# Nanobody variants against an actinomycete N-acetyltransferase

This site on an N-acetyltransferase from Actinomycetes poses a problem of mixed chemistry. Its strands place valine, methionine and isoleucine alongside histidines, while the surrounding loops carry aromatic rings and charges of both signs. A binder has to cover nonpolar surface without leaving buried polar groups unpaired.

Target sequence: MNVQKNDDRGSYDAVVDGQVVGMIVYHRPRGDHRITLTHTIVDPAYRGRGIAARLVRHALDDIREQHLTVTNYCTFVADYIADHPEYRQLIDHRFPGHATVPDRPPREHPDDDARAVPDRG

Starting nanobody (VHH): QLQLVESGGGLVQAGGSMRLSCAASGTETFFGEGWHRQAPGKQRELVAKINFGDQMYIDSVKGRFTISRDNTKNTVYLQMNSLKVEDTAVYYCAAIVRNNGLEEYWGQGTQVTVSS

Backbone model:
């Protein structure tokens, strides 16, 4: 699996055998240092392979390296950050987004089962 | 072949209301339907999204705009109330579908002009 950033569309893409099987969709106005994450999606046929967790990690590492803050609407991203607190500082203080990072301790064995499909859907 | 078509835009006075519609021609399963807008001289921005009944809005429209979906008509709506001159933009609908991999589709846009 390879993760690629598609700046024209505004997404981080997980690619397997030449097909996009997972996405984090984002929006970032030019010159803005705040990035908005709108969707985290993995093709149901590819669930249970840890694709969403690897995709989110790649995106958050890239965002941190670019010195950006995050406005988050993705519940999977929020749960990921709750389990990996080193990313909490990326959440924008003024505009954190509506998918709030839970105030709980990191799980020792995060469940990556099927959570990669769109939340509640 | 999926097509997204926006309608319902036009001219409205500040304080007024307007409802945008986005109709899809296909029968594919949609993920993450949303409305975006682009004001003159500005970059496109997210306005609202709906994910299987869950609704999310950017702060500047929260409490004024409502996104909804009618699954029987395969249509997404944006109800815009208490409109401001700052809401003037071309409004685009977008959706993600599974079509030999995940793909994002966009409509062509509908103009909304709010006059003071």
């Amino acid at each position: 699996m390879n993760v690629q950033k598609n700046d024209d569309r505004g997404s981080y893409d997980a690619v397997v055998d030449g097909q996009v099987v997972g996405m984090i969709v984002y929006h970032r106005p030019r010159g803005d240092h705040r990035i908005t994450l709108t969707h985290t999606i993995v093709d149901p046929a590819y669930r249970g392979r840890g694709i969403a967790a690897r995709l989110v990690r790649h995106a958050l590492d890239d965002i941190r390296e670019q010195h950006l803050t995050v406005t988050n609407y993705c519940t999977f991203v929020a749960d990921y950050i709750a389990d990996h607190p080193e990313y909490r500082q990326l959440i924008d203080h003024r505009f954190p987004g509506h998918a709030t990072v839970p105030d709980r301790p990191p799980r020792e064995h995060p469940d990556d089962d099927a959570r990669a499909v769109p939340d509640r859907g | 072949q999926l097509q997204l078509v926006e309608s319902g835009g036009g001219l409205v006075q500040a304080g007024g209301s307007m409802r945008l519609s986005c109709a899809a021609s296909g029968t594919e399963t949609f993920f993450g339907e949303g409305w975006h807008r682009q004001a003159p001289g500005k970059q496109r921005e997210l306005v609202a999204k709906i994910n299987f009944g869950d609704q999310m809005y950017i702060d500047s429209v929260k409490g004024r705009f409502t996104i909804s979906r009618d699954n029987t008509k395969n249509t997404v709506y944006l109800q815009m109330n208490s409109l401001k001159v700052e809401d003037t933009a071309v409004y685009y609908c977008a959706a993600i579908v599974r079509n030999n991999g995940l793909e994002e589709y966009w409509g062509q846009g509908t103009q909304v002009t709010v006059s003071s």

All structures and binding effects here are computed, not measured, and may be mistaken. Each mutant is built on and compared with the template, meaning the best design so far. Numbering is sequential along each chain and follows no antibody scheme.

## Tyr57His

Predicted affinity with Tyr57His improves on that of the starting template. Either ring at this CDR2 position only grazes target Tyr73 and His98, so the contacts do not explain the gain. His57 is carried forward.

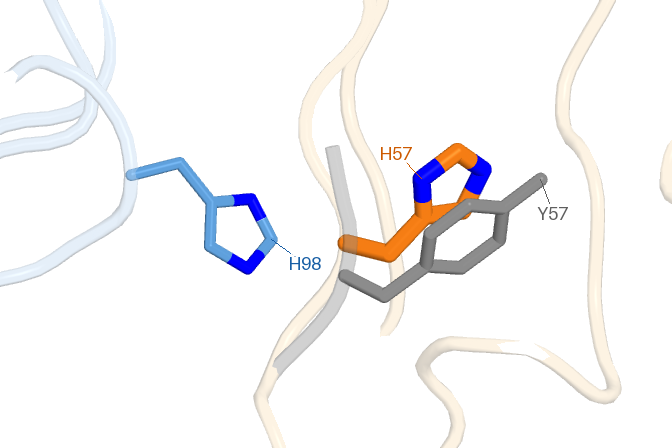
Tyr57His beside target His98, with the old side chain in gray, the new one in orange and the target in blue. Here and below, any dashes link polar atoms that lie close in one sampled model; some don't hold up in repeat predictions, and the text doesn't count them.

## His57Leu + Asn100Thr + Leu102Asn

The modelled interaction between the target and the His57Leu + Asn100Thr + Leu102Asn mutant suffers badly, and no reliable pose emerges. In the template's CDR3, Asn100 hydrogen-bonds to target Gln19, while Leu102 pairs its backbone with target Val20 and lies along Val20 to Met23. A polar amide probably suits that nonpolar stretch poorly, though any of the three changes could contribute. The template stays.

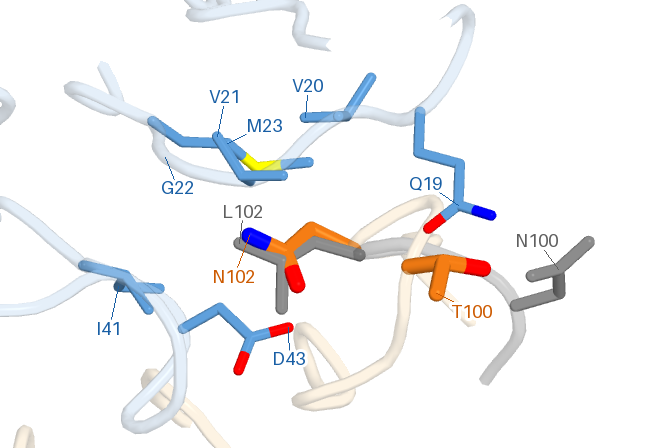
Leu102Asn and Asn100Thr laid onto the template's pose, with target Gln19 to Met23, Ile41 and Asp43.

## Asp54Leu

For the binder carrying Asp54Leu, predicted association is disfavored relative to the template. Asp54 in CDR2 only brushes target Thr75. Leucine settles against target Tyr73, and binder Lys49 loses its packing on target His39. The new contact may come at the price of disturbing its neighbors. The change is dropped.

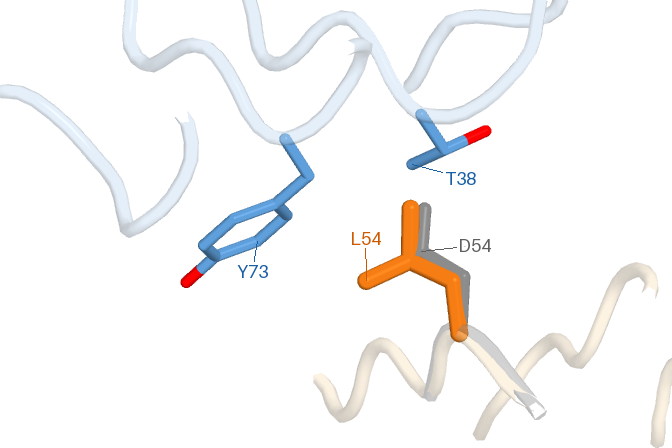
Asp54Leu with target Thr38 and Tyr73, the old binder laid onto the new pose.

## Arg98Val

The prediction for Arg98Val is impaired binding. Arg98 in CDR3 forms a salt bridge with target Asp43. Valine still touches that aspartate but cannot pair with its charge, which probably accounts for the decline. The pose also shifts, and binder Leu102 comes against the same aspartate. Arg98 stays.

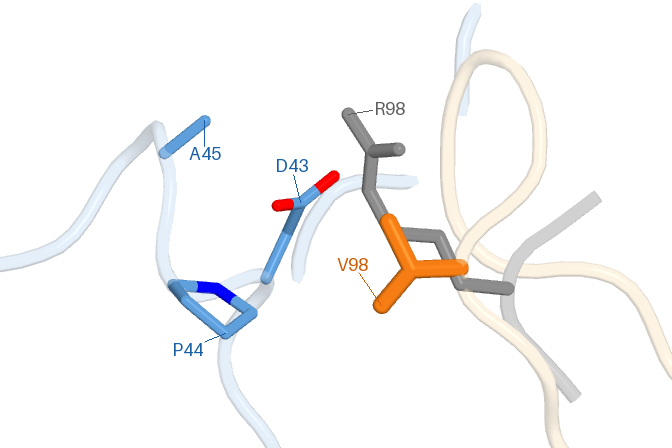
Arg98Val beside target Asp43, Pro44 and Ala45.

## Asp54Gly + Ile58His + Glu104Ile

Predicted affinity with Asp54Gly + Ile58His + Glu104Ile shows a large improvement over the template. In CDR3, Ile104 keeps the glutamate's contact with target Arg9 and adds target Val25, a natural partner for a branched hydrocarbon. In CDR2, His58 rests on target Tyr73, which the isoleucine only grazes, and Gly54 makes little contact. The pose shifts, and framework His36 gains a hydrogen bond to target His27 and packing on His27 and Thr38. No single change can take the credit, and all three enter the template.

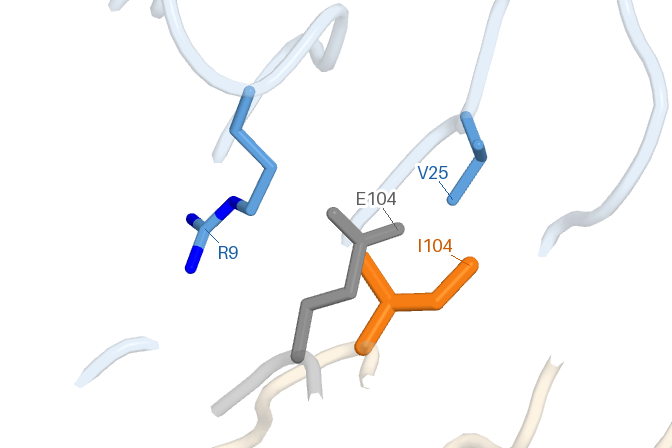
Glu104Ile with target Arg9 and Val25.

## His58Trp

The computed interaction between the target and the His58Trp mutant suffers greatly. Tryptophan lies on target Tyr73 as histidine does, and binder Arg98 gains packing on target Asp43. However, binder Leu46 loses target Tyr73, and binder His36 loses a hydrogen bond to target His39. The larger ring plausibly pushes these framework residues off their partners. The template is unchanged.

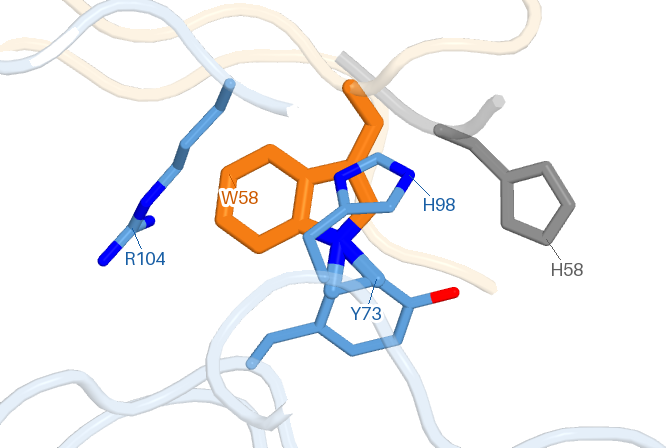
His58Trp among target Tyr73, His98 and Arg104.

## Asn51Tyr + Gly53Lys + Leu102Gln

For the binder carrying Asn51Tyr + Gly53Lys + Leu102Gln, modelled association is strongly disfavored, and its placement is uncertain. In the template, Asn51 hydrogen-bonds to the backbone of target Pro102, and Gly53 sits at the edge of that loop. Binder Leu102 covers target Val20, Val21, Gly22 and Ile41. Extra bulk in CDR2, extra polarity in CDR3 or both may be responsible. None of these changes is kept.

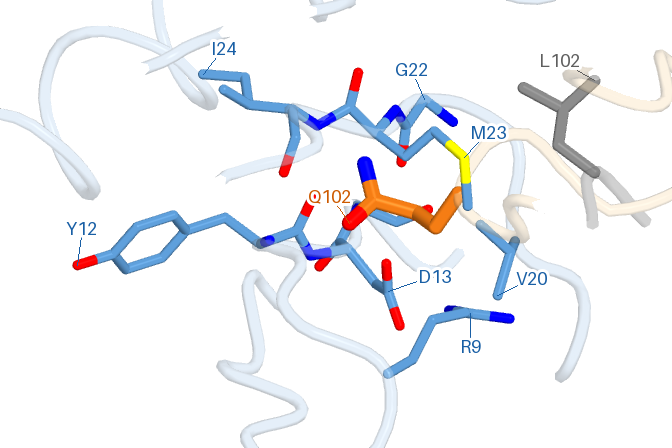
Leu102Gln laid onto the template's pose, near target Arg9, Tyr12, Val20, Gly22 and Met23.

## Met56Asp + Leu102Asp

The prediction for Met56Asp + Leu102Asp is severely impaired binding, without a dependable pose. In the template, Met56 of CDR2 lies against target Tyr73, His98 and Val101, and binder Leu102 covers the nonpolar strand surface. Burying a carboxylate in either place would mean stripping away its water, a likely cost, although the two effects cannot be separated. The template stays.

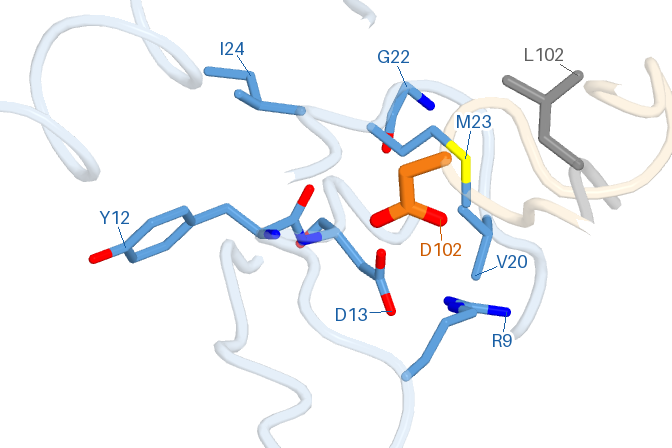
Leu102Asp laid onto the template's pose, near target Arg9, Val20, Gly22, Met23 and Ile24.

## Lys49Tyr + Ile104Gln

Expected affinity with Lys49Tyr + Ile104Gln declines sharply, and the complex has no well-defined arrangement. The template's Lys49, in CDR2, donates hydrogen bonds to the backbones of target Thr38 and Tyr73 and forms a salt bridge with target Asp103. Tyrosine is unlikely to reproduce that network, while glutamine would bring a polar group to target Val25. Either could matter, and both are dropped.

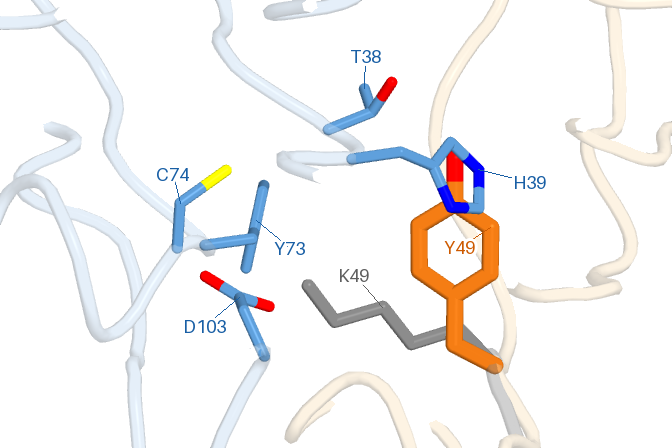
Lys49Tyr laid onto the template's pose, with target Thr38, His39, Tyr73, Cys74 and Asp103.

## Gly54Trp

The predicted interaction between the target and the Gly54Trp mutant is essentially unaffected. Glycine hardly reaches target Val101, whereas tryptophan spreads over target Val101, Pro102 and Pro106. Binder Phe52 gains contact with target Arg104, but binder Lys49 loses its salt bridge to target Asp103. Gains and losses may cancel, or covering this loop may be worth little. Gly54 stays.

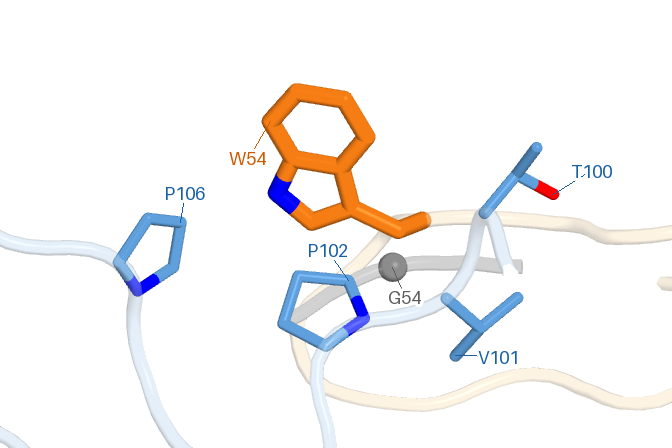
Gly54Trp with target Thr100, Val101, Pro102 and Pro106.

## Arg98Asn + Gly101Phe + Leu102Ile

For the binder carrying Arg98Asn + Gly101Phe + Leu102Ile, computed association is heavily disfavored. Asn98 offers target Asp43 a hydrogen bond in place of the salt bridge. Phe101 presses on target Gln19 and Val20, which glycine only skims. Ile102 keeps the backbone bond to target Val20, and both it and binder Ile104 reach target Met23. The lost charge pair or the loss of a flexible glycine in CDR3 may outweigh this added packing. The template is retained.

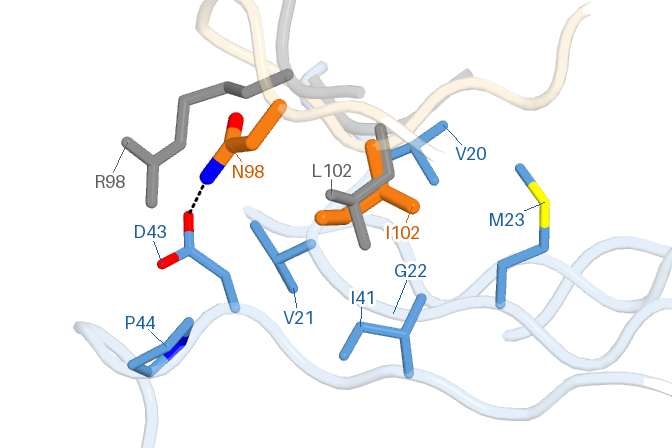
Leu102Ile and Arg98Asn with target Val20 to Met23, Ile41, Asp43 and Pro44.

## Arg98Ser

The prediction for Arg98Ser is weaker binding. Serine hydrogen-bonds to target Asp43, and binder Leu102 picks up target Met23, but the salt bridge is gone. Taken with the valine and asparagine mutants, this suggests that neither packing nor a neutral hydrogen bond replaces arginine's charge. Arg98 is kept.

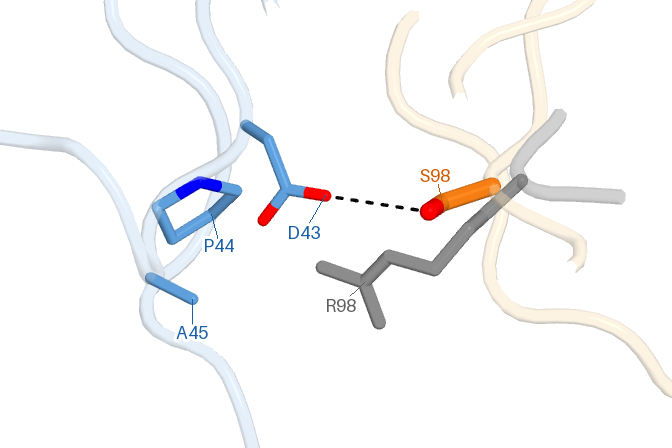
Arg98Ser beside target Asp43, Pro44 and Ala45.

## His58Ile + Leu102Ile

Predicted affinity with His58Ile + Leu102Ile improves over the template. Binder position 58 returns to isoleucine and still rests on target Tyr73. Ile102 preserves the leucine's backbone bond and packing partners and extends to target Met23, Val42 and Asp43. Its shape may fit these strands better, although neither change is tested alone. The gain comes despite the loss of the salt bridge between binder Lys49 and target Asp103. Both changes enter the template.

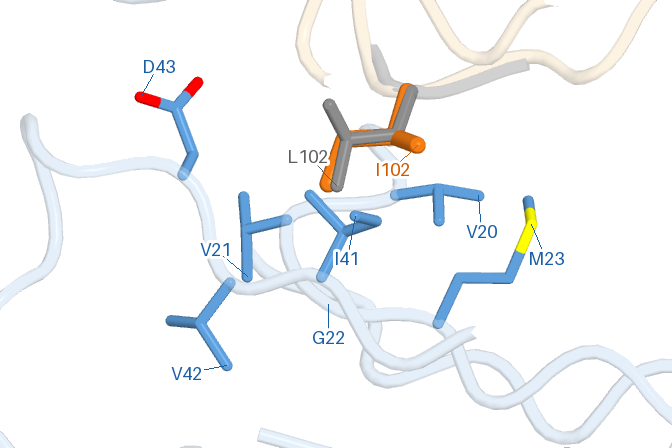
Leu102Ile with target Val20 to Met23 and Ile41 to Asp43.

## Phe52Tyr + Gln55Asp + Ile58Leu

The modelled interaction between the target and the Phe52Tyr + Gln55Asp + Ile58Leu mutant suffers. Tyr52 gives up the phenylalanine's packing on target Val117, Asp55 loses the glutamine's faint contact with target Thr100 and Val101, and Leu58 stays on target Tyr73. The pose shifts, breaking hydrogen bonds from binder His36 to target His39 and from binder Asn51 to target Pro102. Binder Met56 also leaves target Val101. Together the changes appear to unseat CDR2, and none is kept.

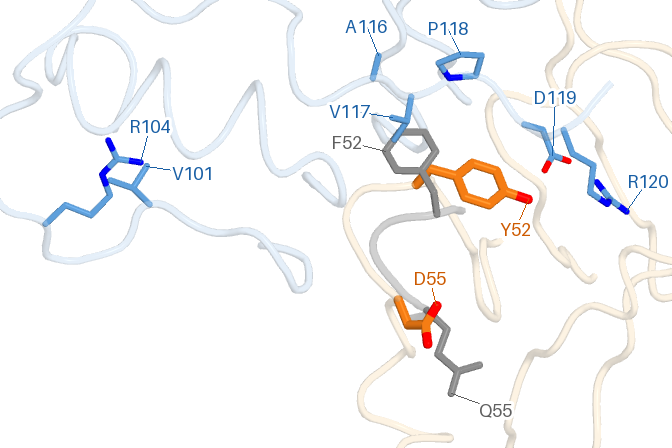
Phe52Tyr and Gln55Asp with target Val101, Arg104 and Ala116 to Arg120.

## Gly34Gln + Gly53Ala

For the binder carrying Gly34Gln + Gly53Ala, predicted association is far less favorable than for the template. Gly34 in CDR1 scarcely meets target His39, whereas glutamine hydrogen-bonds to target Thr38 and His39. Binder His36 loses its hydrogen bonds to target His27 and His39 and its packing on Thr38, although binder Arg44 gains a backbone bond to target His27. Ala53, like the glycine, makes only marginal contact. Glutamine may be displacing His36, but the alanine cannot be ruled out. Both glycines stay.

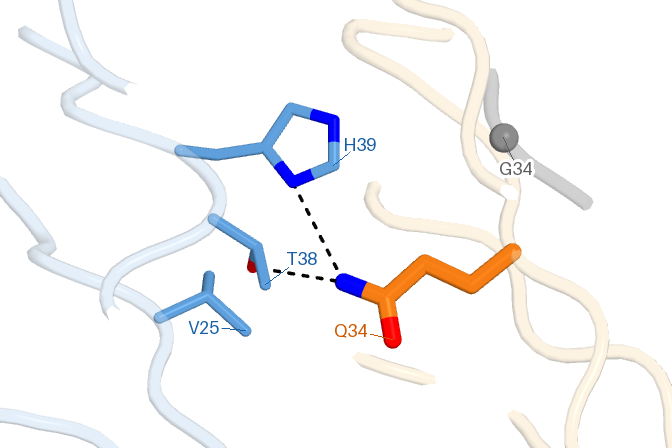
Gly34Gln with target Val25, Thr38 and His39.

## Phe52Tyr

The prediction for Phe52Tyr alone is practically unaltered binding. The ring trades target Val117 for target Pro105, apparently an even exchange. This change by itself therefore does not account for the decline seen when it accompanies Gln55Asp + Ile58Leu. The template keeps Phe52.

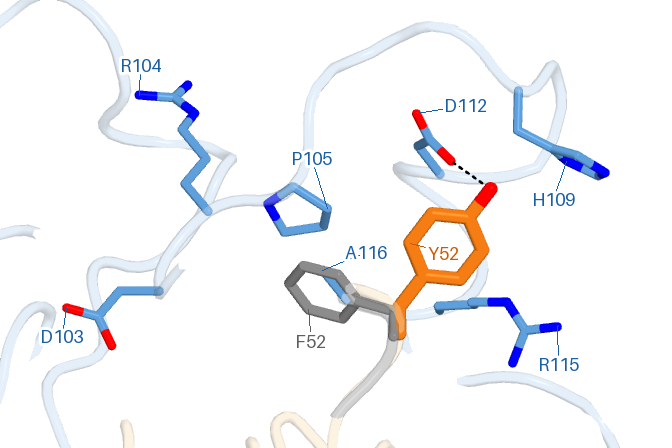
Phe52Tyr among target Asp103, Arg104, Pro105, His109 and Ala116.

## The resulting design

The best design overall is the His58Ile + Leu102Ile mutant. It differs from the start by Asp54Gly + Tyr57His + Leu102Ile + Glu104Ile, has a confidently modelled interface and is predicted to bind far better.

Final sequence: QLQLVESGGGLVQAGGSMRLSCAASGTETFFGEGWHRQAPGKQRELVAKINFGGQMHIDSVKGRFTISRDNTKNTVYLQMNSLKVEDTAVYYCAAIVRNNGIEIYWGQGTQVTVSS

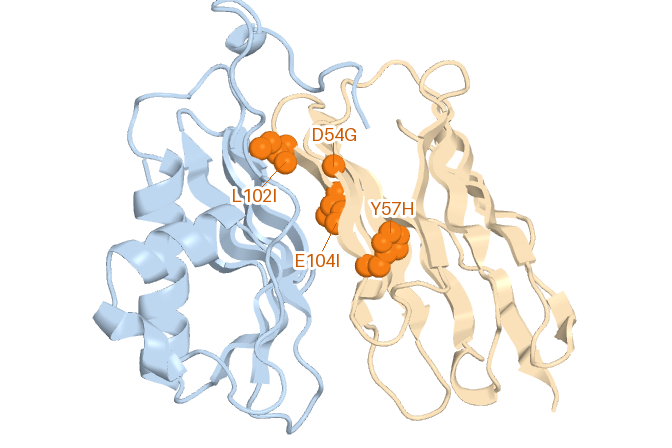
The whole final complex, with the target in pale blue, the binder in pale orange and the side chains that differ from the start as orange spheres.

## What this target wants from a binder

The predictions favor branched, nonpolar CDR3 side chains over the target's strands. Binder Ile102 covers target Val20 to Met23 and Ile41 while pairing with the Val20 backbone, and binder Ile104 lies against target Arg9, Met23 and Val25. Beside this patch, they favor the positive charge of binder Arg98 opposite target Asp43.

Around target His27, Thr38 and His39, they favor the hydrogen bonds of binder His36 and Lys49, with Gly34 probably leaving the necessary room. The lysine's salt bridge appears dispensable. Target Tyr73 is well served by medium-sized nonpolar residues, here binder Leu46, Met56 and Ile58. Histidine is preferred to tyrosine at binder position 57. There is some latitude at position 52 (phenylalanine or tyrosine) and position 54 (glycine or tryptophan, though leucine fares poorly in an earlier template).

The predictions argue against neutral residues at binder position 98 and tryptophan at 58. They also disfavor mutants with polar residues at 102 or with Gly34, Lys49 or Met56 replaced, although that evidence comes only from combined changes. Added contact is a poor guide on its own, particularly when it costs the hydrogen bonds of binder His36 or the charge pair of binder Arg98.